We began with a nanobody of 126 residues that had no well-defined position on its target: the prediction could not place it with any confidence. That target was a DUF5133 domain-containing protein from Streptomyces.

Target sequence: MLRPHPTFLYNLLETHAELRDLQAREDSADVRRRLEDVSYTLCVSTGTRTPEAALAAAKALLAGVASQDDSLLAA

Starting nanobody: QVQLVESGGALVQPGGSLRLSCAASGFPISGSSVRWYRQAPGKEREWVAAISSLLRLATYEDSVKGRFTISRDDARNTVYLQMNSLKPEDTAVYYCAAHLWVFDPELGVFIEKWHWGQGTQVTVSS

Predicted starting complex, target first:
């Protein structure tokens, strides 16, 4: 797995958060499928096997970039 | 600094239309989910509409479906709420809110943050 771009990871985290919130409001088969798709993409992008591990890995990769570069979101 | 500023609120007659703007500064709106909320006098704040950053998915509270349209203009760093067929029940202060993942250097982790605007008054009255 090649290292994914920080903006791509950030957008995946944001999309996951949006789908989680949508599921809480309007749970449906389509929302569950979309959430599964984003979770799979997170797993592939981070080299992990579960959505929970993928979220933790994505946050860690972003935190590593943020500590090296102050421009990620704040710039 | 991160800031959201709503504008476009006005007094209109029933059946009228307004377009609200939520202008962001200090961060790119393109990377953020944005929601509109409203609060009528004496009532709790309620969710009205949301637009995703990546999915380009818009969702609406049932009472506004078909009348309100949320949209984004990433070039202007702004989100809009087009409100048509306005009713007296739509009278409220309208707030936008943006979701961000923000690095907290003291904690060394990314945390979720919601940023809110100050609100813009919409009044629907004959």
């Amino acid at each position: 797995m090649l290292r994914p771009h920080p903006t791509f990871l950030y957008n995946l985290l944001e999309t996951h958060a949006e789908l989680r919130d949508l599921q809480a409001r309007e749970d449906s088969a389509d929302v569950r499928r979309r959430l599964e798709d984003v979770s799979y993409t997170l797993c592939v992008s981070t080299g992990t096997r579960t959505p929970e591990a993928a979220l933790a890995a994505a946050k860690a990769l972003l935190a590593g970039v943020a500590s090296q570069d102050d421009s990620l979101l704040a710039a | 600094q991160v800031q959201l500023v709503e504008s476009g609120g006005a007094l209109v007659q029933p059946g009228g239309s307004l377009r609200l703007s939520c202008a962001a500064s200090g961060f790119p709106i393109s990377g953020s989910s944005v929601r509109w909320y409203r609060q009528a006098p004496g009532k709790e704040r309620e969710w009205v509409a949301a637009i995703s950053s990546l999915l380009r998915l818009a969702t609406y509270e049932d009472s506004v479906k078909g009348r309100f349209t949320i949209s984004r203009d990433d070039a202007r760093n702004t989100v809009y709420l087009q409100m048509n067929s306005l009713k007296p029940e739509d009278t409220a202060v309208y707030y936008c809110a943006a979701h961000l993942w923000v690095f907290d250097p003291e904690l060394g982790v990314f945390i979720e943050k919601w940023h809110w605007g100050q609100g813009t008054q919409v009044t629907v009255s004959s």

All the structures and binding effects here came from computational prediction, not from measurements at the bench. Residues are numbered sequentially along each chain, without an antibody scheme, and each mutant was compared with its parent, the best design up to that point.

## Mutant 1: S33D, S52R, L54Y

The first mutant combined S33D in the binder's CDR1 with S52R and L54Y in CDR2. None of the old residues had contacts we could trust. Together, the mutations were predicted to be unfavorable for binding. The mutant could not be placed reliably either, so the contacts offered no explanation.

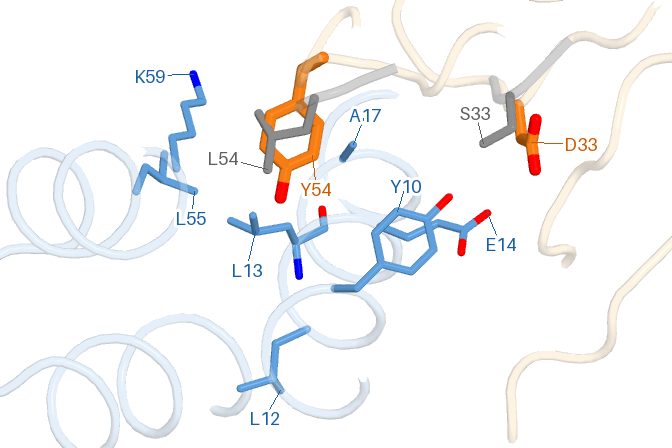
L54Y and S33D near target Y10, E14 and K59, with the old binder laid onto the new pose, old side chains gray, new ones orange and target residues blue. Only one of the repeated predictions is pictured each time, with dashes for its possible hydrogen bonds; only those that persist from model to model count as bonds in the text.

## Mutant 2: L100A

Next, L100A trimmed a CDR3 leucine whose partners were unknown. Predicted affinity showed no real departure from the parent. The alanine only grazed target Y10 and E14, which suggested that this side chain mattered little. We kept the parent.

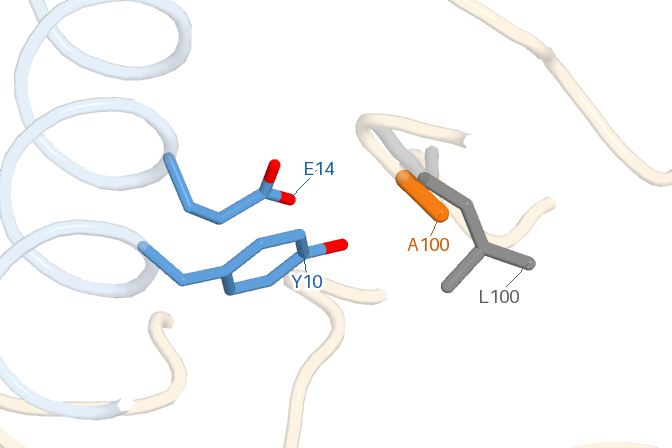
L100A beside target Y10 and E14.

## Mutant 3: S32K

S32K put a long, positive side chain in place of a CDR1 serine with no assignable contacts. With it, the modelled association seemed to hold. The pose remained uncertain, giving no evidence of a partner for the lysine, and the mutation was left behind.

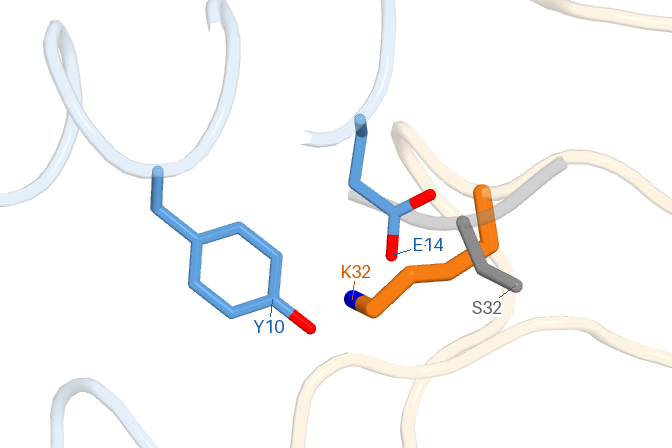
S32K with target Y10 and E14.

## Mutant 4: G26A, W101L, F103V

Here G26A in CDR1 came with W101L and F103V, which exchanged two CDR3 aromatics for smaller aliphatic residues. The parent gave us no dependable contacts for any of them. The set was computed to be unfavorable for binding. Losing aromatic surface may have hurt, but with three changes and no settled pose, that was only a guess.

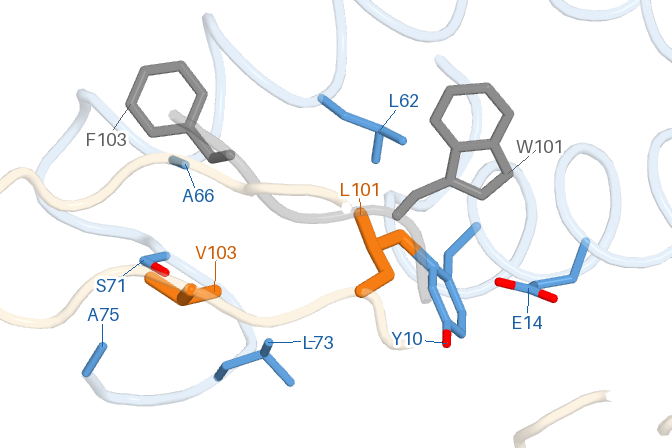
W101L and F103V among target Y10, E14, L62 and A66.

## Mutant 5: F103Y

F103Y added a hydroxyl to one of those CDR3 rings, still of unknown placement. In predicted affinity, the mutant stood about level with the parent. The tyrosine lay against target A63, A66 and S67. Such small residues can leave room for a ring, but the hydroxyl apparently added little, and F103 stayed.

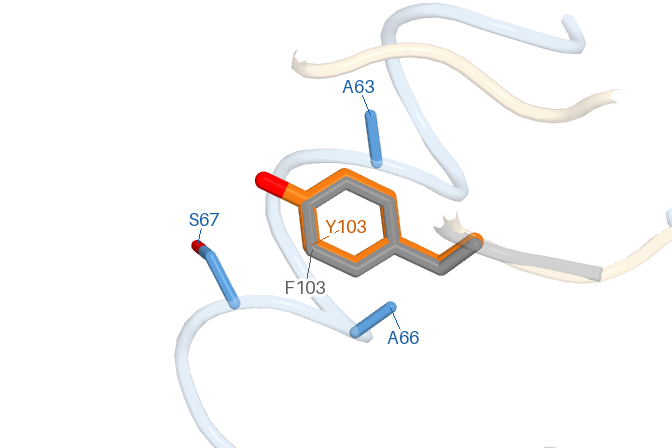
F103Y next to target A63, A66 and S67.

## Mutant 6: F110W

Further along CDR3, F110W enlarged another phenylalanine that lacked reliable contacts. With tryptophan there, the predicted association seemed to deteriorate. No trustworthy pose emerged, so excess bulk was a possible cause that we could not confirm.

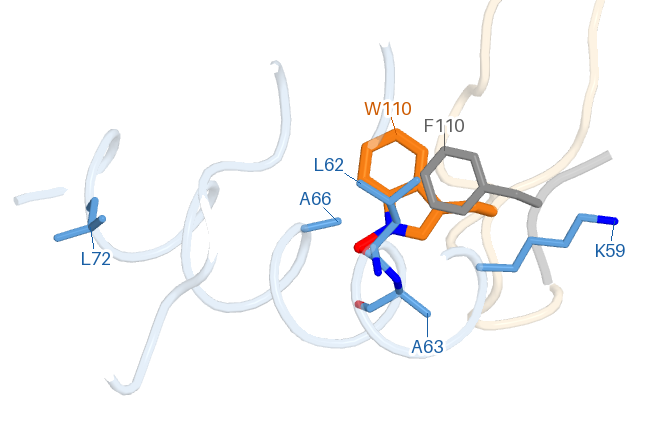
F110W with target K59, L62, A63 and A66.

## Mutant 7: S33K

Back in CDR1, S33K replaced a small polar residue, its partners undetermined, with lysine. This was predicted to be unfavorable for binding. The position may have been ill suited to a long, charged side chain, though the uncertain pose could not tell us. The starting design remained the parent.

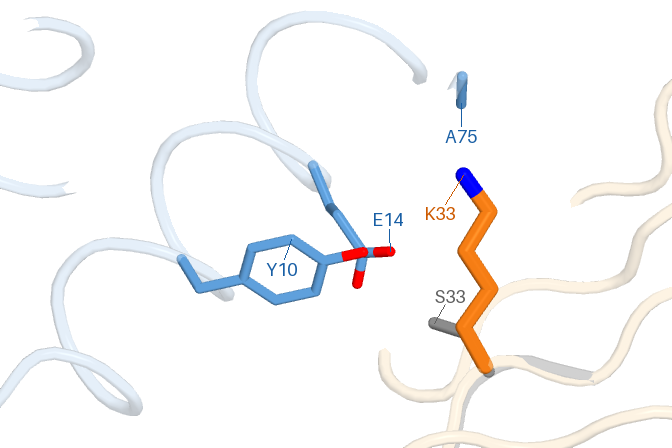
S33K near target Y10, E14 and A75, with the old binder laid onto the new pose.

## Mutant 8: F110V

F110V swapped the unplaced CDR3 phenylalanine for a compact, branched valine. Predicted affinity showed a large improvement over the parent. The binder now had a defined pose, in which V110 made a backbone-to-backbone hydrogen bond with target K59 and nestled against K59, L62 and A63. A smaller hydrophobic residue probably let the loop get close to this helix, which would also fit the poor result with tryptophan. This mutant became the parent.

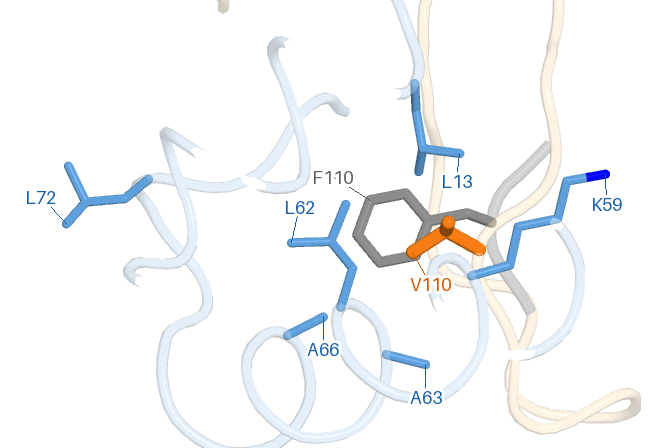
F110V among target L13, K59, L62 and A63.

## Mutant 9: S33D, F103Y, V109L

Then came S33D, F103Y and V109L together. In the parent, binder S33 hydrogen-bonded to target E14 and E18, F103 rested on target A63 and A66, and V109 in CDR3 met target K59 and A60. With these mutations, the modelled association seemed to deteriorate sharply. The defined pose was lost. An aspartate facing glutamates should be repelled, making S33D the natural suspect, but it was never tested alone.

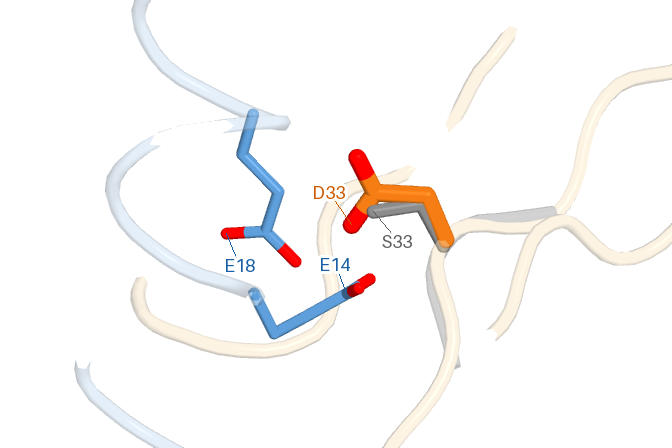
S33D beside target E14 and E18, with the mutant laid onto the parent's pose.

## Mutant 10: G31W

G31W placed a large ring at a CDR1 glycine whose backbone hydrogen-bonded to target Y10. It was predicted to be roughly neutral for binding. The tryptophan leaned on target Y10 and L72, and binder W101 gained hydrogen bonds with Y10 and L13, plus packing against E14. Meanwhile, target E18 lost its hydrogen bond from binder S33 and its packing with S52 and L55. The gains and losses plausibly cancelled, and we kept the glycine.

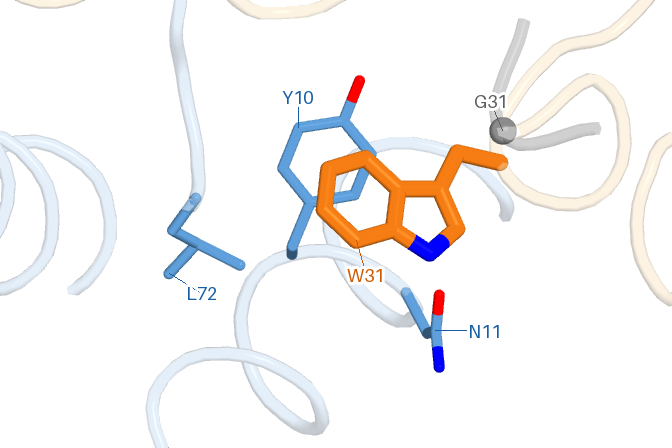
G31W with target Y10, N11 and L72.

## Mutant 11: S32N, L55V, E112W

S32N, L55V and E112W changed one residue in each CDR. Binder S32 had only brushed target Y10 and E14. L55 lay against target E18 and L19, its backbone hydrogen-bonded to E18, and E112 formed a salt bridge with target R20. Computed affinity fell far below the parent's. The mutant had no dependable pose. Removing the salt bridge and shortening the leucine could each have contributed, but we could not separate them.

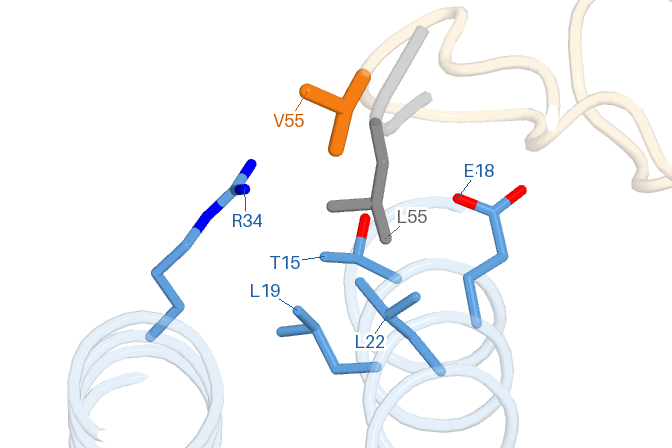
L55V near target E18, L19 and L22, with the mutant laid onto the parent's pose.

## Mutant 12: S33N

S33N altered the serine that hydrogen-bonded to target E14 and E18 through its side chain, and to E14 through its backbone. With asparagine, the predicted association seemed to weaken. The backbone bond survived and N33 touched E18, but the side-chain hydrogen bonds were gone. In this parent, the short hydroxyl apparently suited those glutamates better than an amide did.

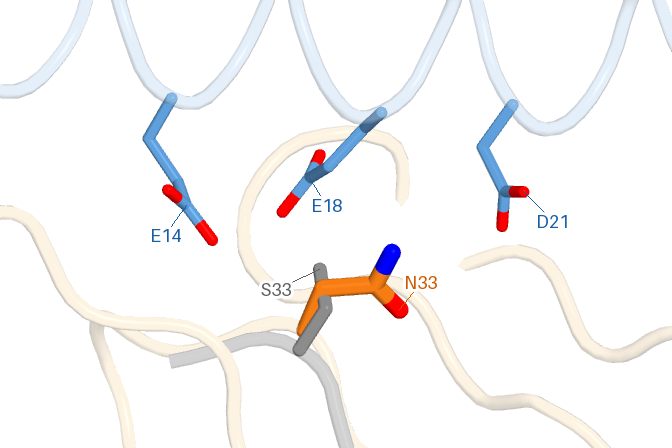
S33N with target E14, E18 and D21.

## Mutant 13: H99R

H99R changed a CDR3 histidine that hydrogen-bonded to target E14. The mutation was predicted to be favorable for binding. Arginine formed salt bridges with target E14 and D21 and lay across A17, although it also approached the like-charged R20. Binder W101 gained packing against E14 and A17 while leaving K59, and binder G31 lost its backbone bond to Y10. Arginine's reach and charge probably let it span acidic residues two helical turns apart. We carried H99R forward.

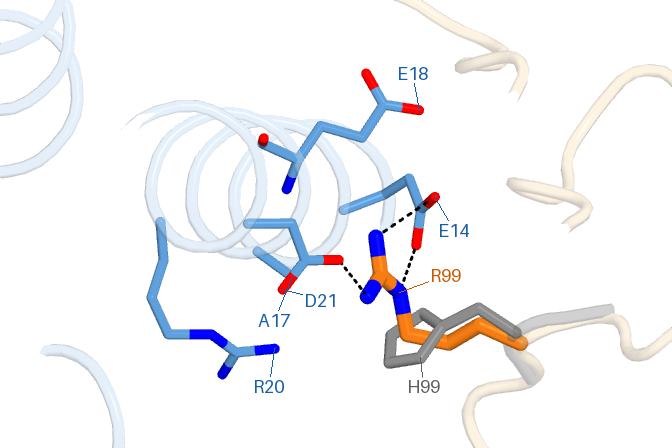
H99R among target E14, A17, R20 and D21.

## Mutant 14: S53G, R99L, W114Y

This mutant carried S53G, R99L and W114Y. In CDR2, S53 hydrogen-bonded to target E18 through both backbone and side chain. In CDR3, R99 bridged target E14 and D21, while W114 scarcely reached D21. Predicted affinity showed a steep decline from the parent. The binder could no longer be placed with confidence. Losing the arginine's charge and the serine's hydroxyl likely loosened its hold on the acidic helix, though neither loss was isolated.

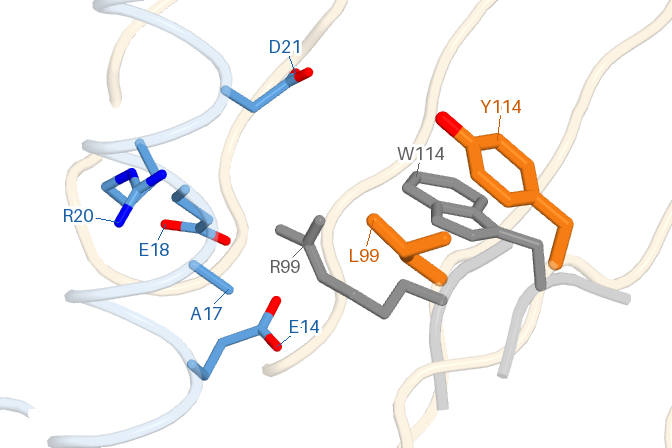
R99L and W114Y with target E14, E18, R20 and D21.

## Mutant 15: W101N

W101N put a small amide in place of the CDR3 tryptophan that covered target Y10, L13, E14 and A17 and hydrogen-bonded to E14. With this single change, the modelled association seemed to deteriorate greatly. No reliable pose remained. Asparagine can hydrogen-bond but cannot supply a broad nonpolar face, so the ring's packing was probably an anchor of the interface.

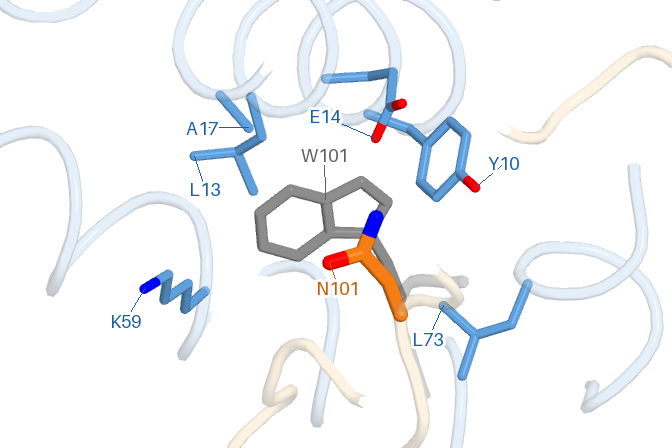
W101N among target Y10, L13, E14 and A17.

## Mutant 16: S33N, L54Q, V109M

Now S33N appeared alongside L54Q and V109M. Binder S33 hydrogen-bonded to target E14 and E18. L54 sat against target N11, E14 and T15, with a backbone bond to E18, and V109 touched target K59 and A60. The combination was predicted to be favorable for binding, and all three mutations were kept.

Q54 retained the leucine's contacts, adding a hydrogen bond to N11 and packing against E18, while M109 extended to target A56. N33 only skimmed target E14, E18 and D21, and binder W101 lost its packing against E14. Since S33N alone had hurt an earlier parent, the gain plausibly came from Q54, M109 or both.

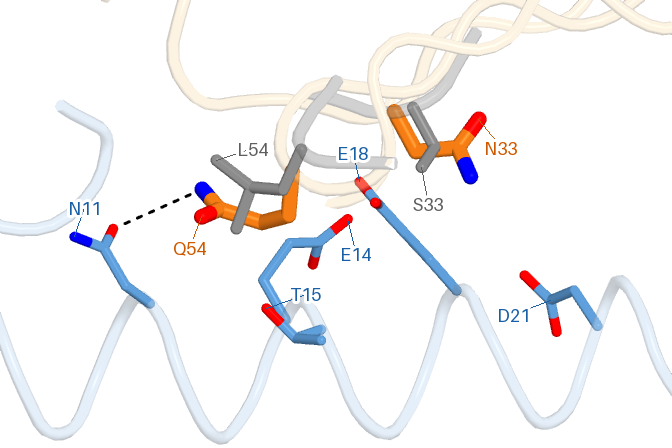
L54Q and S33N with target N11, E14, T15, E18 and D21.

That mutant was the best design overall. With S33N, L54Q, H99R, V109M and F110V, it had a confidently modelled interface and was predicted to bind far better than the start.

Final nanobody: QVQLVESGGALVQPGGSLRLSCAASGFPISGSNVRWYRQAPGKEREWVAAISSQLRLATYEDSVKGRFTISRDDARNTVYLQMNSLKPEDTAVYYCAARLWVFDPELGMVIEKWHWGQGTQVTVSS

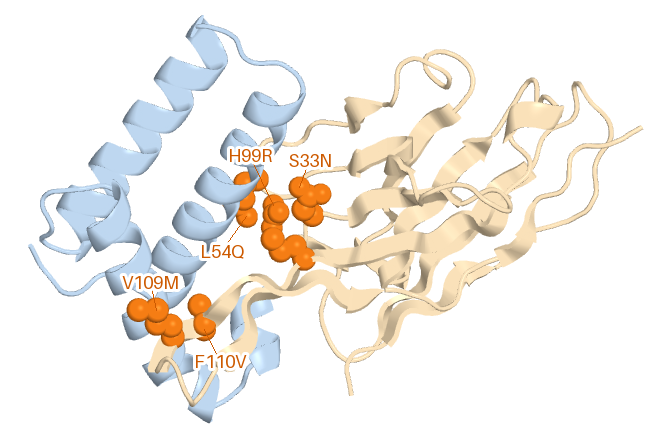
The whole final complex, with the target pale blue, the binder pale orange and side chains that differ from the start as orange spheres.

So what did this target want? Along its acidic helix, the predictions favored positive charges and hydrogen-bond donors: binder R99 facing target E14 and D21, binder R35 facing D21, and the CDR2 backbone from S53 to L55 gathered around E18, with Q54 reaching target N11. They also favored a large aromatic at binder 101, covering target Y10, L13 and A17. Binder E112 supplied an acid for target R20, and framework W47 rested on target R25.

On the target helix bearing A56 to A63, the predictions favored hydrophobic CDR3 residues, most clearly a compact valine at 110, accompanied by M109 and a ring at 103. They argued against bulky aromatics at 110, a small polar residue at 101 and lysine at 33. Less directly, because those mutations came in groups, they also argued against aspartate at 33 and against stripping the charge from 99 or 112.